Designing a minibinder against cingulin

Target, cingulin: MEIQKKIDRLDDDHIAFRKKVSEYEWDYQDMRREAKNVSEQMSEWILSFCRNSPDTVPSYELRQIEENREIFERKIQRYEERLNKTYHEENRIYNKKLEELEKEKKNS

Starting binder: MSRTDKAKEIARKKGEKFIKKLKKKKKKDDDDDDDDDVKKLAKLNVAQLILLALVPAADEIFEELKELAAKKDAKFKA

Folding the sequences together gives this model.
Amino acid sequence: MEIQKKIDRLDDDHIAFRKKVSEYEWDYQDMRREAKNVSEQMSEWILSFCRNSPDTVPSYELRQIEENREIFERKIQRYEERLNKTYHEENRIYNKKLEELEKEKKNS
Amino acid sequence: MSRTDKAKEIARKKGEKFIKKLKKKKKKDDDDDDDDDVKKLAKLNVAQLILLALVPAADEIFEELKELAAKKDAKFKA
């Protein structure tokens, strides 16, 4: 049945797309976790360097590390927002195309 | 290999180049007791480079998403 084959292909493509979106979400979460880990390691090592200089507090260096992490975090948030918008757009398009094909199947 | 693992490998290679330059330009102060300071600086440099390498890895995900959407549109029209 020609229409049913179109429906099956639409479903397969939709499932494959959703799987990729989930993989990208995990990748962004992994990068976020690593950025936090790296920023914490850098802060700890900066403090270790300043241990023998009690008159010097490394406030500027610690602030720079946190600012770089915040910049990366905002970049990841923007990409996750776009991924979410793309996912919702796919769901709308999928539902619309499925509805159209189901109507064609009934009218045939 | 994960995208984070690839970013770490890139950072490690750049950090090795940085350490070679640092040892080359370092004055002969007193002795080898400063090897711990060099190791601490190497770890700090590699950590900084990992953060910088994560940016292009995040950009690659976005480019892959655009390619996936384009392929999907082409398959549906066919």

Every structure and every change in binding here is predicted, not measured.

1. Does the binder substitution T4->P strengthen or weaken the complex with the target? Prediction: Weakens it. T4, in the binder's first helix, hydrogen-bonds to target D30 and rests against E34. The variant cannot be placed reliably, but proline lacks the hydroxyl and may disturb the helix. The starting design remains the current lead.

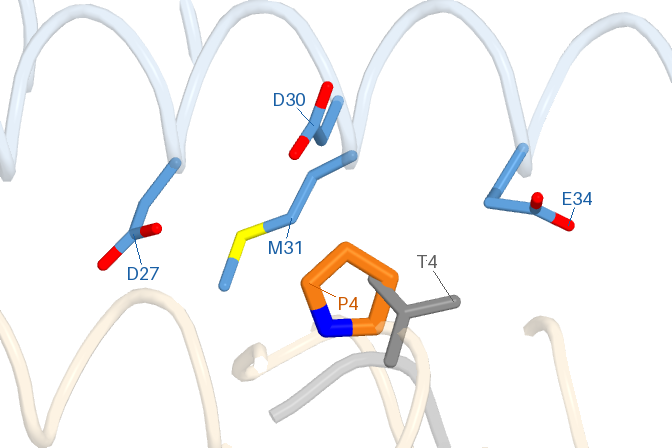
T4->P near target D30 and E34, with the old side chain gray, the new one orange and target residues blue. Each close-up shows one of several predicted models, with close polar atoms joined by dashes; some don't hold up in repeat predictions, and the text doesn't count them.

2. Up, down, or flat: binding after K8->S + I61->M + A78->E? Prediction: Down. Binder K8 forms a salt bridge with target E34, and second-helix I61 lies against target Y24, D27, Y28 and M31; terminal A78 has no steady partner. The new pose is uncertain, though losing K8's charge plausibly contributes. The lead stays.

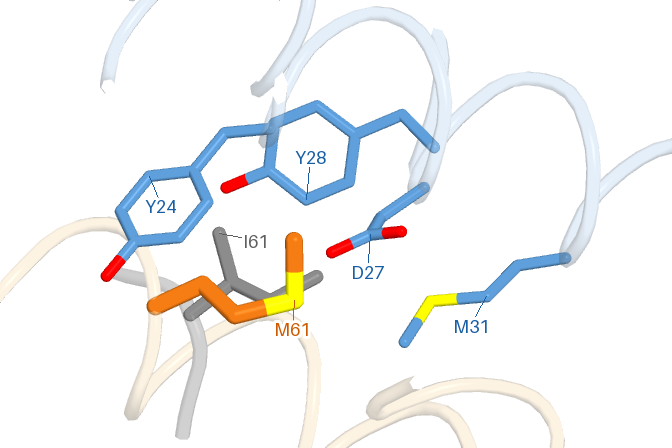
I61->M beside target Y24, D27, Y28 and M31.

3. If the current lead acquires R3->I + L51->W + F62->V, which way would binding move? Prediction: Sharply downward, most likely. Binder R3 pairs with target D27, L51 fits among target A35, V38 and F72, and F62 meets target Y79 and R82. No dependable pose emerges; lost charge, crowding by tryptophan and valine's shorter reach are all possible causes. Nothing is kept.

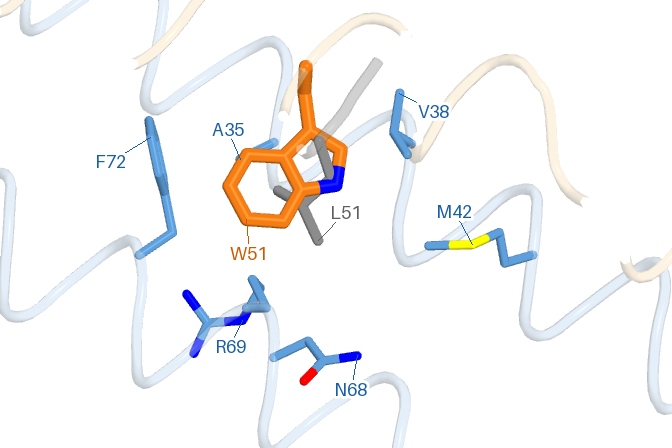
L51->W, overlaid on the earlier pose, near target A35, V38 and F72.

4. Does R3->N + L41->Q + A47->Y strengthen or weaken the complex? Prediction: Weakens it. Binder L41 touches target F49, and A47 sits against target M42 and W45. The new contacts are unresolved, but tyrosine may be too bulky, glutamine is more polar than leucine, and asparagine cannot replace R3's salt bridge. The lead is unchanged.

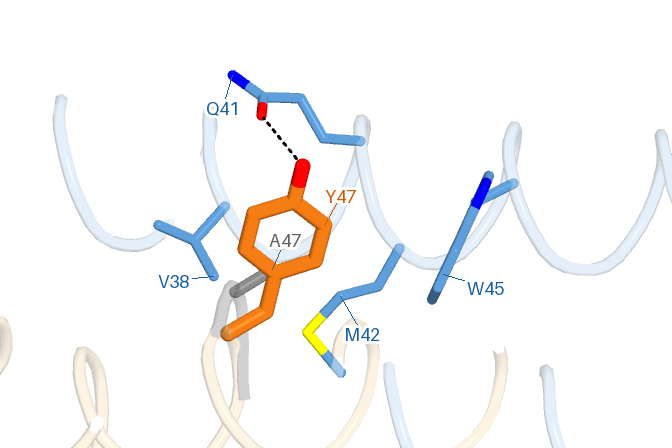
A47->Y beside target V38, Q41, M42 and W45.

5. Up, down, or flat: binding after K8->Q + A47->G + E64->M? Prediction: Down. These remove the charge facing target E34, the methyl against target M42 and the group that hydrogen-bonds to target Y24. Any could matter, and there is no trustworthy pose to consult. All are dropped.

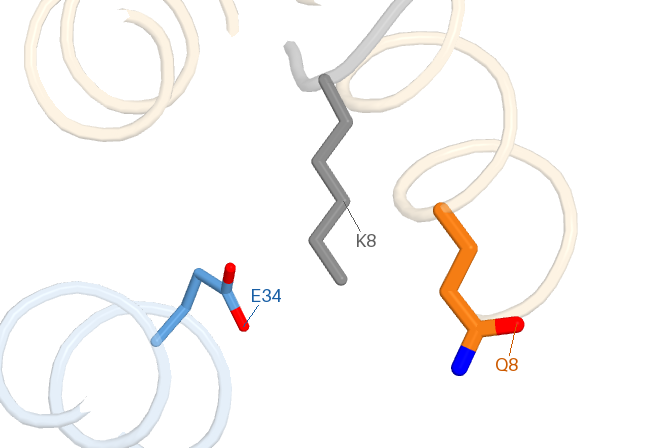
K8->Q, overlaid on the earlier pose, beside target E34.

6. If the current lead acquires Q48->A, which way would binding move? Prediction: Probably nowhere; it stays flat. Binder Q48 leans on target M42, which alanine hardly reaches. Contacts also shift elsewhere, but the glutamine appears dispensable. The substitution is not adopted.

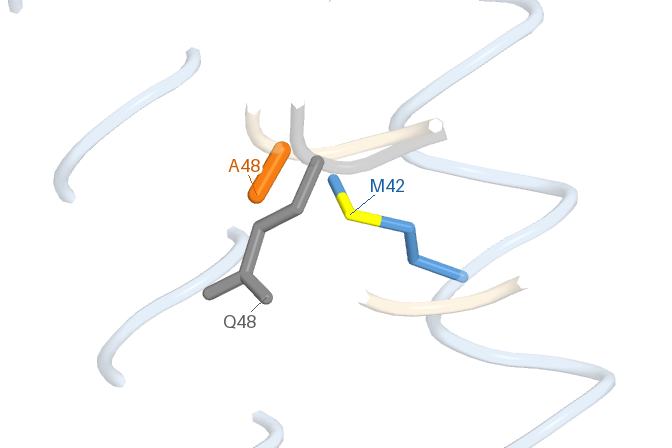
Q48->A beside target M42.

7. Does K26->A strengthen or weaken the complex? Prediction: Strengthens it. Neither side chain at this first-helix position steadily contacts the target. Elsewhere, binder F76 gains target L101, while D59 loses its salt bridge to target K75 and I61 loses some packing. The contacts do not explain the gain; alanine might stabilize the helix. This design becomes the current lead.

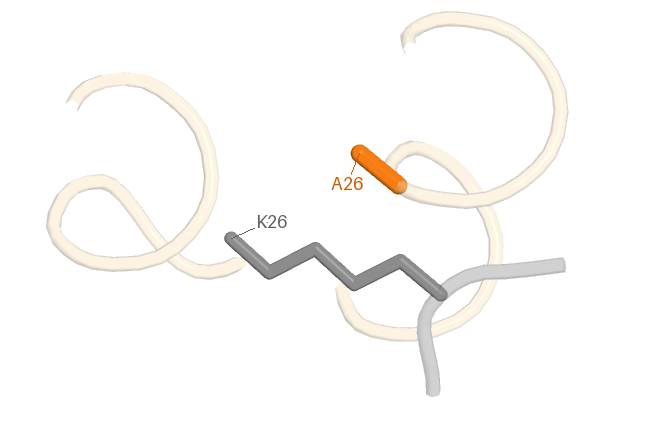
K26->A, with no target residue close enough to draw.

8. Up, down, or flat: binding after K72->I + D73->W + K75->Y? Prediction: Far down. Late in the second helix, binder K72 and K75 form salt bridges with target E90 and D13 respectively, while D73 grazes target K97. The variant's placement is unclear, but bulky, largely nonpolar replacements for both lysines may suit this acidic patch poorly. The lead stays.

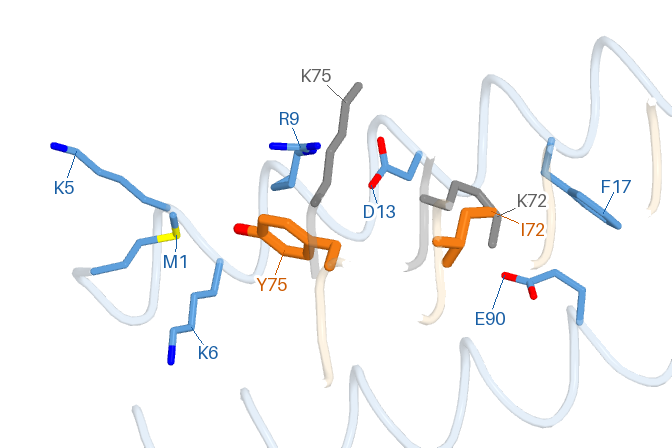
K72->I + K75->Y near target R9, D13, F17 and E90.

9. If the current lead acquires D59->F + F62->Y + A78->M, which way would binding move? Prediction: Steeply downward, most likely. Binder D59 hydrogen-bonds to target Y79, F62 nestles among target Y28, Y79, R82 and L83, and A78 brushes target R9. Phenylalanine cannot supply aspartate's hydrogen bond and might crowd the site, though no reliable pose confirms this. Nothing carries forward.

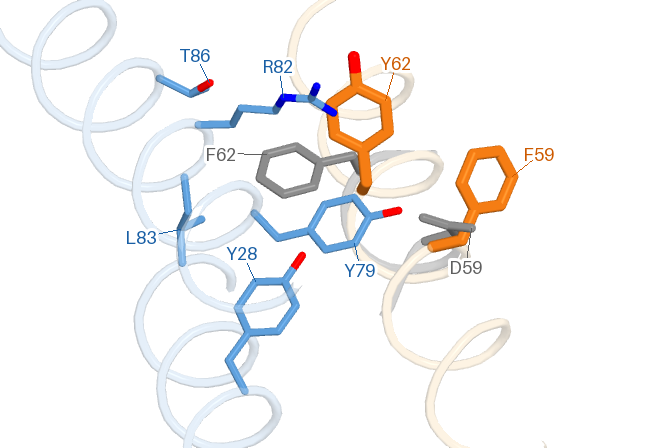
D59->F + F62->Y near target Y28, Y79 and R82.

10. Does L54->I + I61->D + L65->F strengthen or weaken the complex? Prediction: Weakens it greatly. Binder L54 contacts target M31, E34, A35 and F72; I61 and L65 cover target F17, Y24 and Y28 between them. The new arrangement is uncertain. Aspartate among these rings, near target D27, is a plausible liability, as are the two altered hydrophobic shapes. The lead holds.

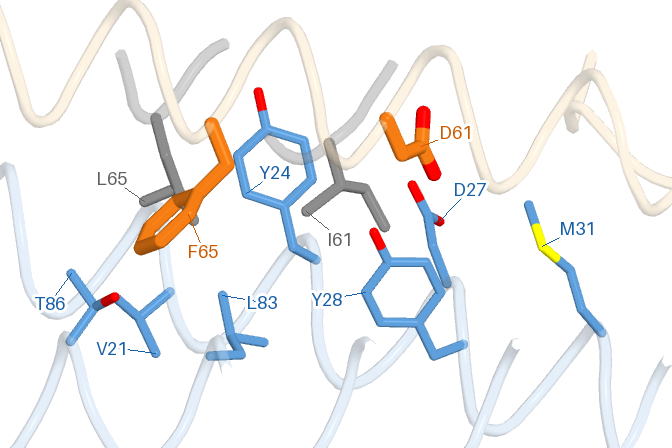
I61->D + L65->F near target Y24, D27, Y28 and L83.

11. Up, down, or flat: binding after F62->Y + K75->T + A78->D? Prediction: Flat. Binder Y62 keeps its ring against target Y79 and R82 and adds a hydrogen bond to R82. T75 gives up target R9 and D13, and D78 has no steady partner. Tyrosine thus seems tolerable, shifting suspicion in design 9 toward its companion substitutions. The lead is retained.

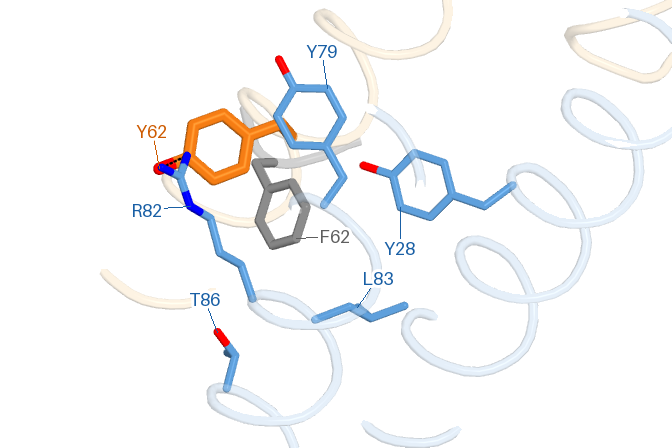
F62->Y beside target Y28, Y79, R82 and L83.

12. If the current lead acquires K43->W + L44->E + E64->M, which way would binding move? Prediction: Far downward, most likely. Binder K43 lies along target W45, L44 sits among target M42, W45 and I46, and E64 hydrogen-bonds to target Y24. The variant finds no convincing pose. A charge in L44's hydrophobic site is a likely, though not isolated, cause. All are discarded.

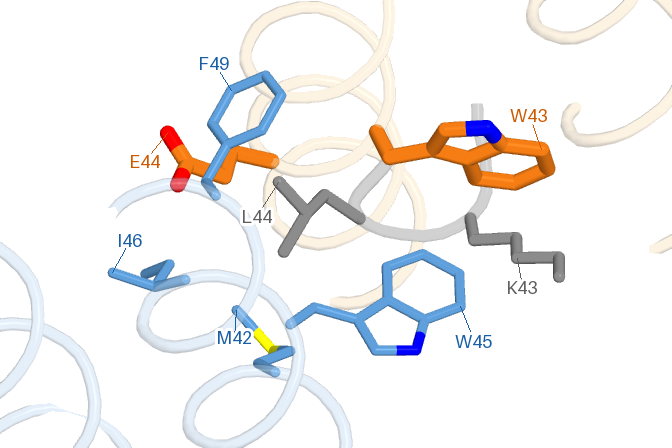
K43->W + L44->E, overlaid on the earlier pose, near target M42, W45, I46 and F49.

13. Does D37->L + I61->V + D73->F strengthen or weaken the complex? Prediction: Strengthens it. Where binder D73 only skims target K97, F73 spreads across target T86, E89, E90 and I93. V61 keeps target Y24 and Y28 and adds D27, while L37 loses aspartate's faint contact with target F49. Added packing may help, but no single substitution can be credited. All three enter the current lead.

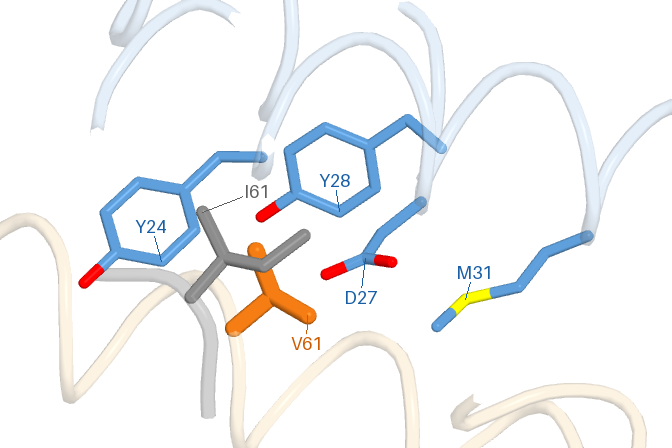
I61->V beside target Y24, D27, Y28 and M31.

14. Up, down, or flat: binding after K40->L + A47->G + F73->D? Prediction: Flat. Binder L40 meets target W45 and F49 as lysine does, G47 only brushes target V38 and M42, and D73 loses the phenylalanine's contacts. Either gains, such as binder K75's restored salt bridge to target D13, offset the losses, or F73 matters less than its contacts suggest. The lead stays.

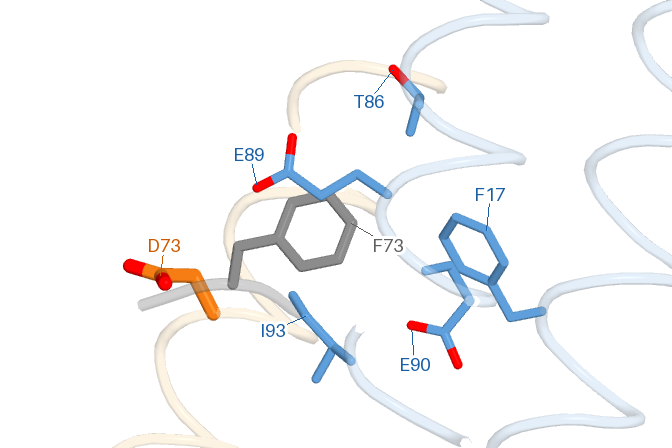
F73->D near target T86, E89, E90 and I93.

15. If the current lead acquires K40->L + K72->Q + K77->D, which way would binding move? Prediction: Upward, most likely. Binder Q72 trades the salt bridge with target E90 for a hydrogen bond and rests against target D13, F17 and E90. L40 retains target W45 and F49, whose rings may prefer leucine to lysine. Position 77 has no steady contact either way. The three carry forward together, their separate contributions unknown.

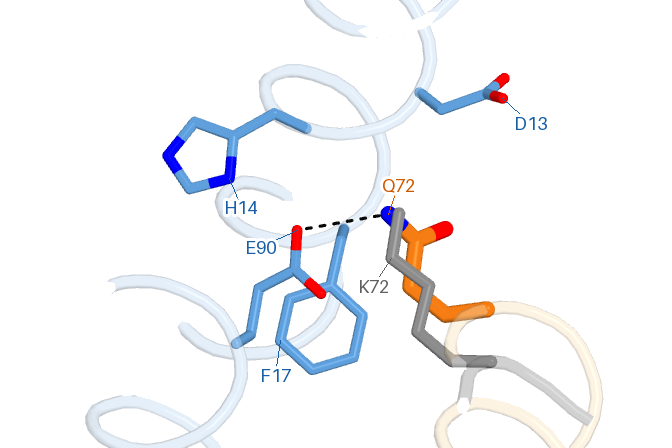
K72->Q beside target D13, H14, F17 and E90.

16. Does K8->E + D36->E + L68->M strengthen or weaken the complex? Prediction: Weakens it greatly. Binder E8 puts a negative charge beside target E34 where a salt bridge was. M68 keeps target F17 and K20 and adds Y24, and E36 loses only a glancing contact with target F49. Repulsion is therefore the likeliest explanation. The lead is unchanged.

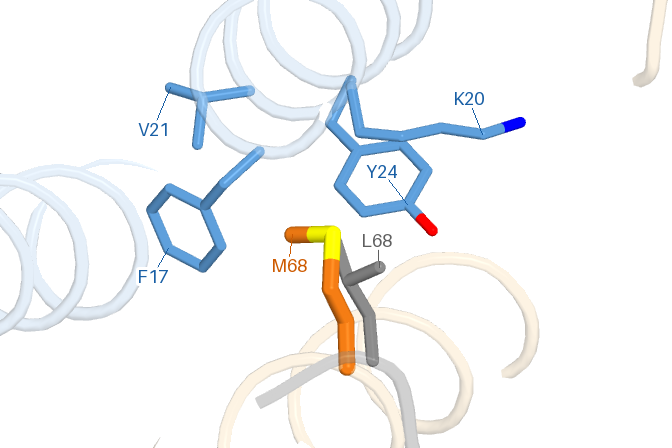
L68->M beside target F17, K20, V21 and Y24.

17. Up, down, or flat: binding after R3->K + D36->N + L40->P? Prediction: Far down. Binder K3 keeps the charge but loses arginine's salt bridge, scarcely reaching target D27 and M31. P40 keeps target F49, loses W45 and may distort the second helix; N36 has no steady contact. Either K3 or P40 could account for the drop. None is kept.

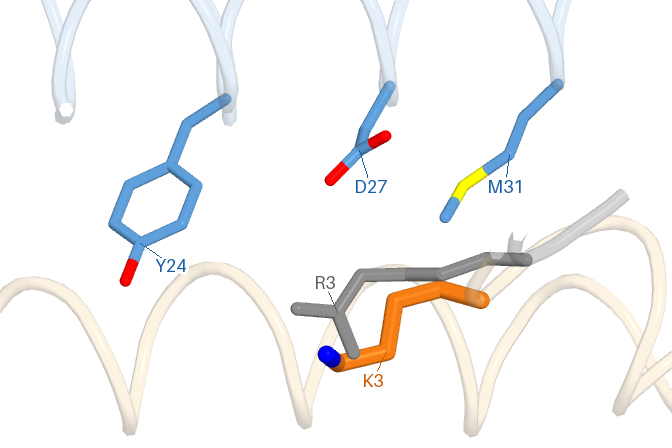
R3->K near target Y24, D27 and M31.

Design 15 is the best overall and is predicted to bind far better than the start. It carries K26->A + D37->L + K40->L + I61->V + K72->Q + D73->F + K77->D.

Final binder: MSRTDKAKEIARKKGEKFIKKLKKKAKKDDDDDDDDLVKLLAKLNVAQLILLALVPAADEVFEELKELAAKQFAKFDA

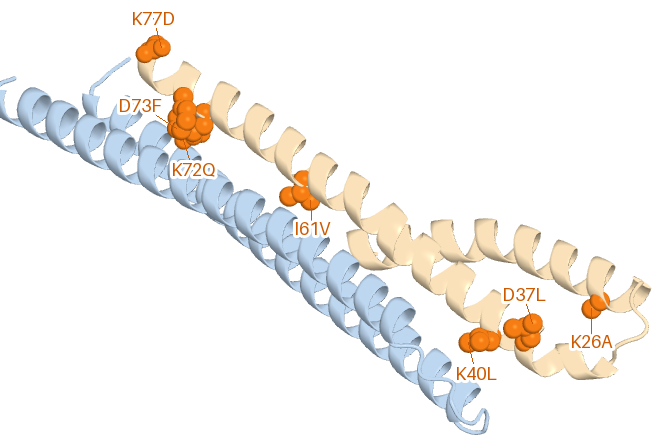
The final complex, with the target pale blue, the binder pale orange and side chains that differ from the start as orange spheres.

The predictions favor a long hydrophobic face on the binder's second helix. Binder L37, L40, L44 and a small A47 cover the target's M42, W45, I46 and F49 patch. Aliphatic L51 and L54 meet the area around target A35, V38 and F72, and V61, L65 and L68 follow the target's rings at Y28, Y24 and F17. Position 62 suits an aromatic ring against target Y79 and R82. Binder F73 and F76 extend the face to target I93, although F73's own benefit is uncertain.

Around that face, they favor matched polar groups: binder R3 with target D27, K8 with target E34, D59 with target Y79, E64 with target Y24, Q72 with target E90, and K75 with target D13. Away from the interface, alanine is preferred to lysine at binder position 26.

They disfavor proline at binder positions 4 and 40, acids at 8, 44 and 61, large rings at 47, 51 and 59, and hydrophobic replacement of both 72 and 75. Apart from proline at 4, these cautions are inferred from substitutions made in groups.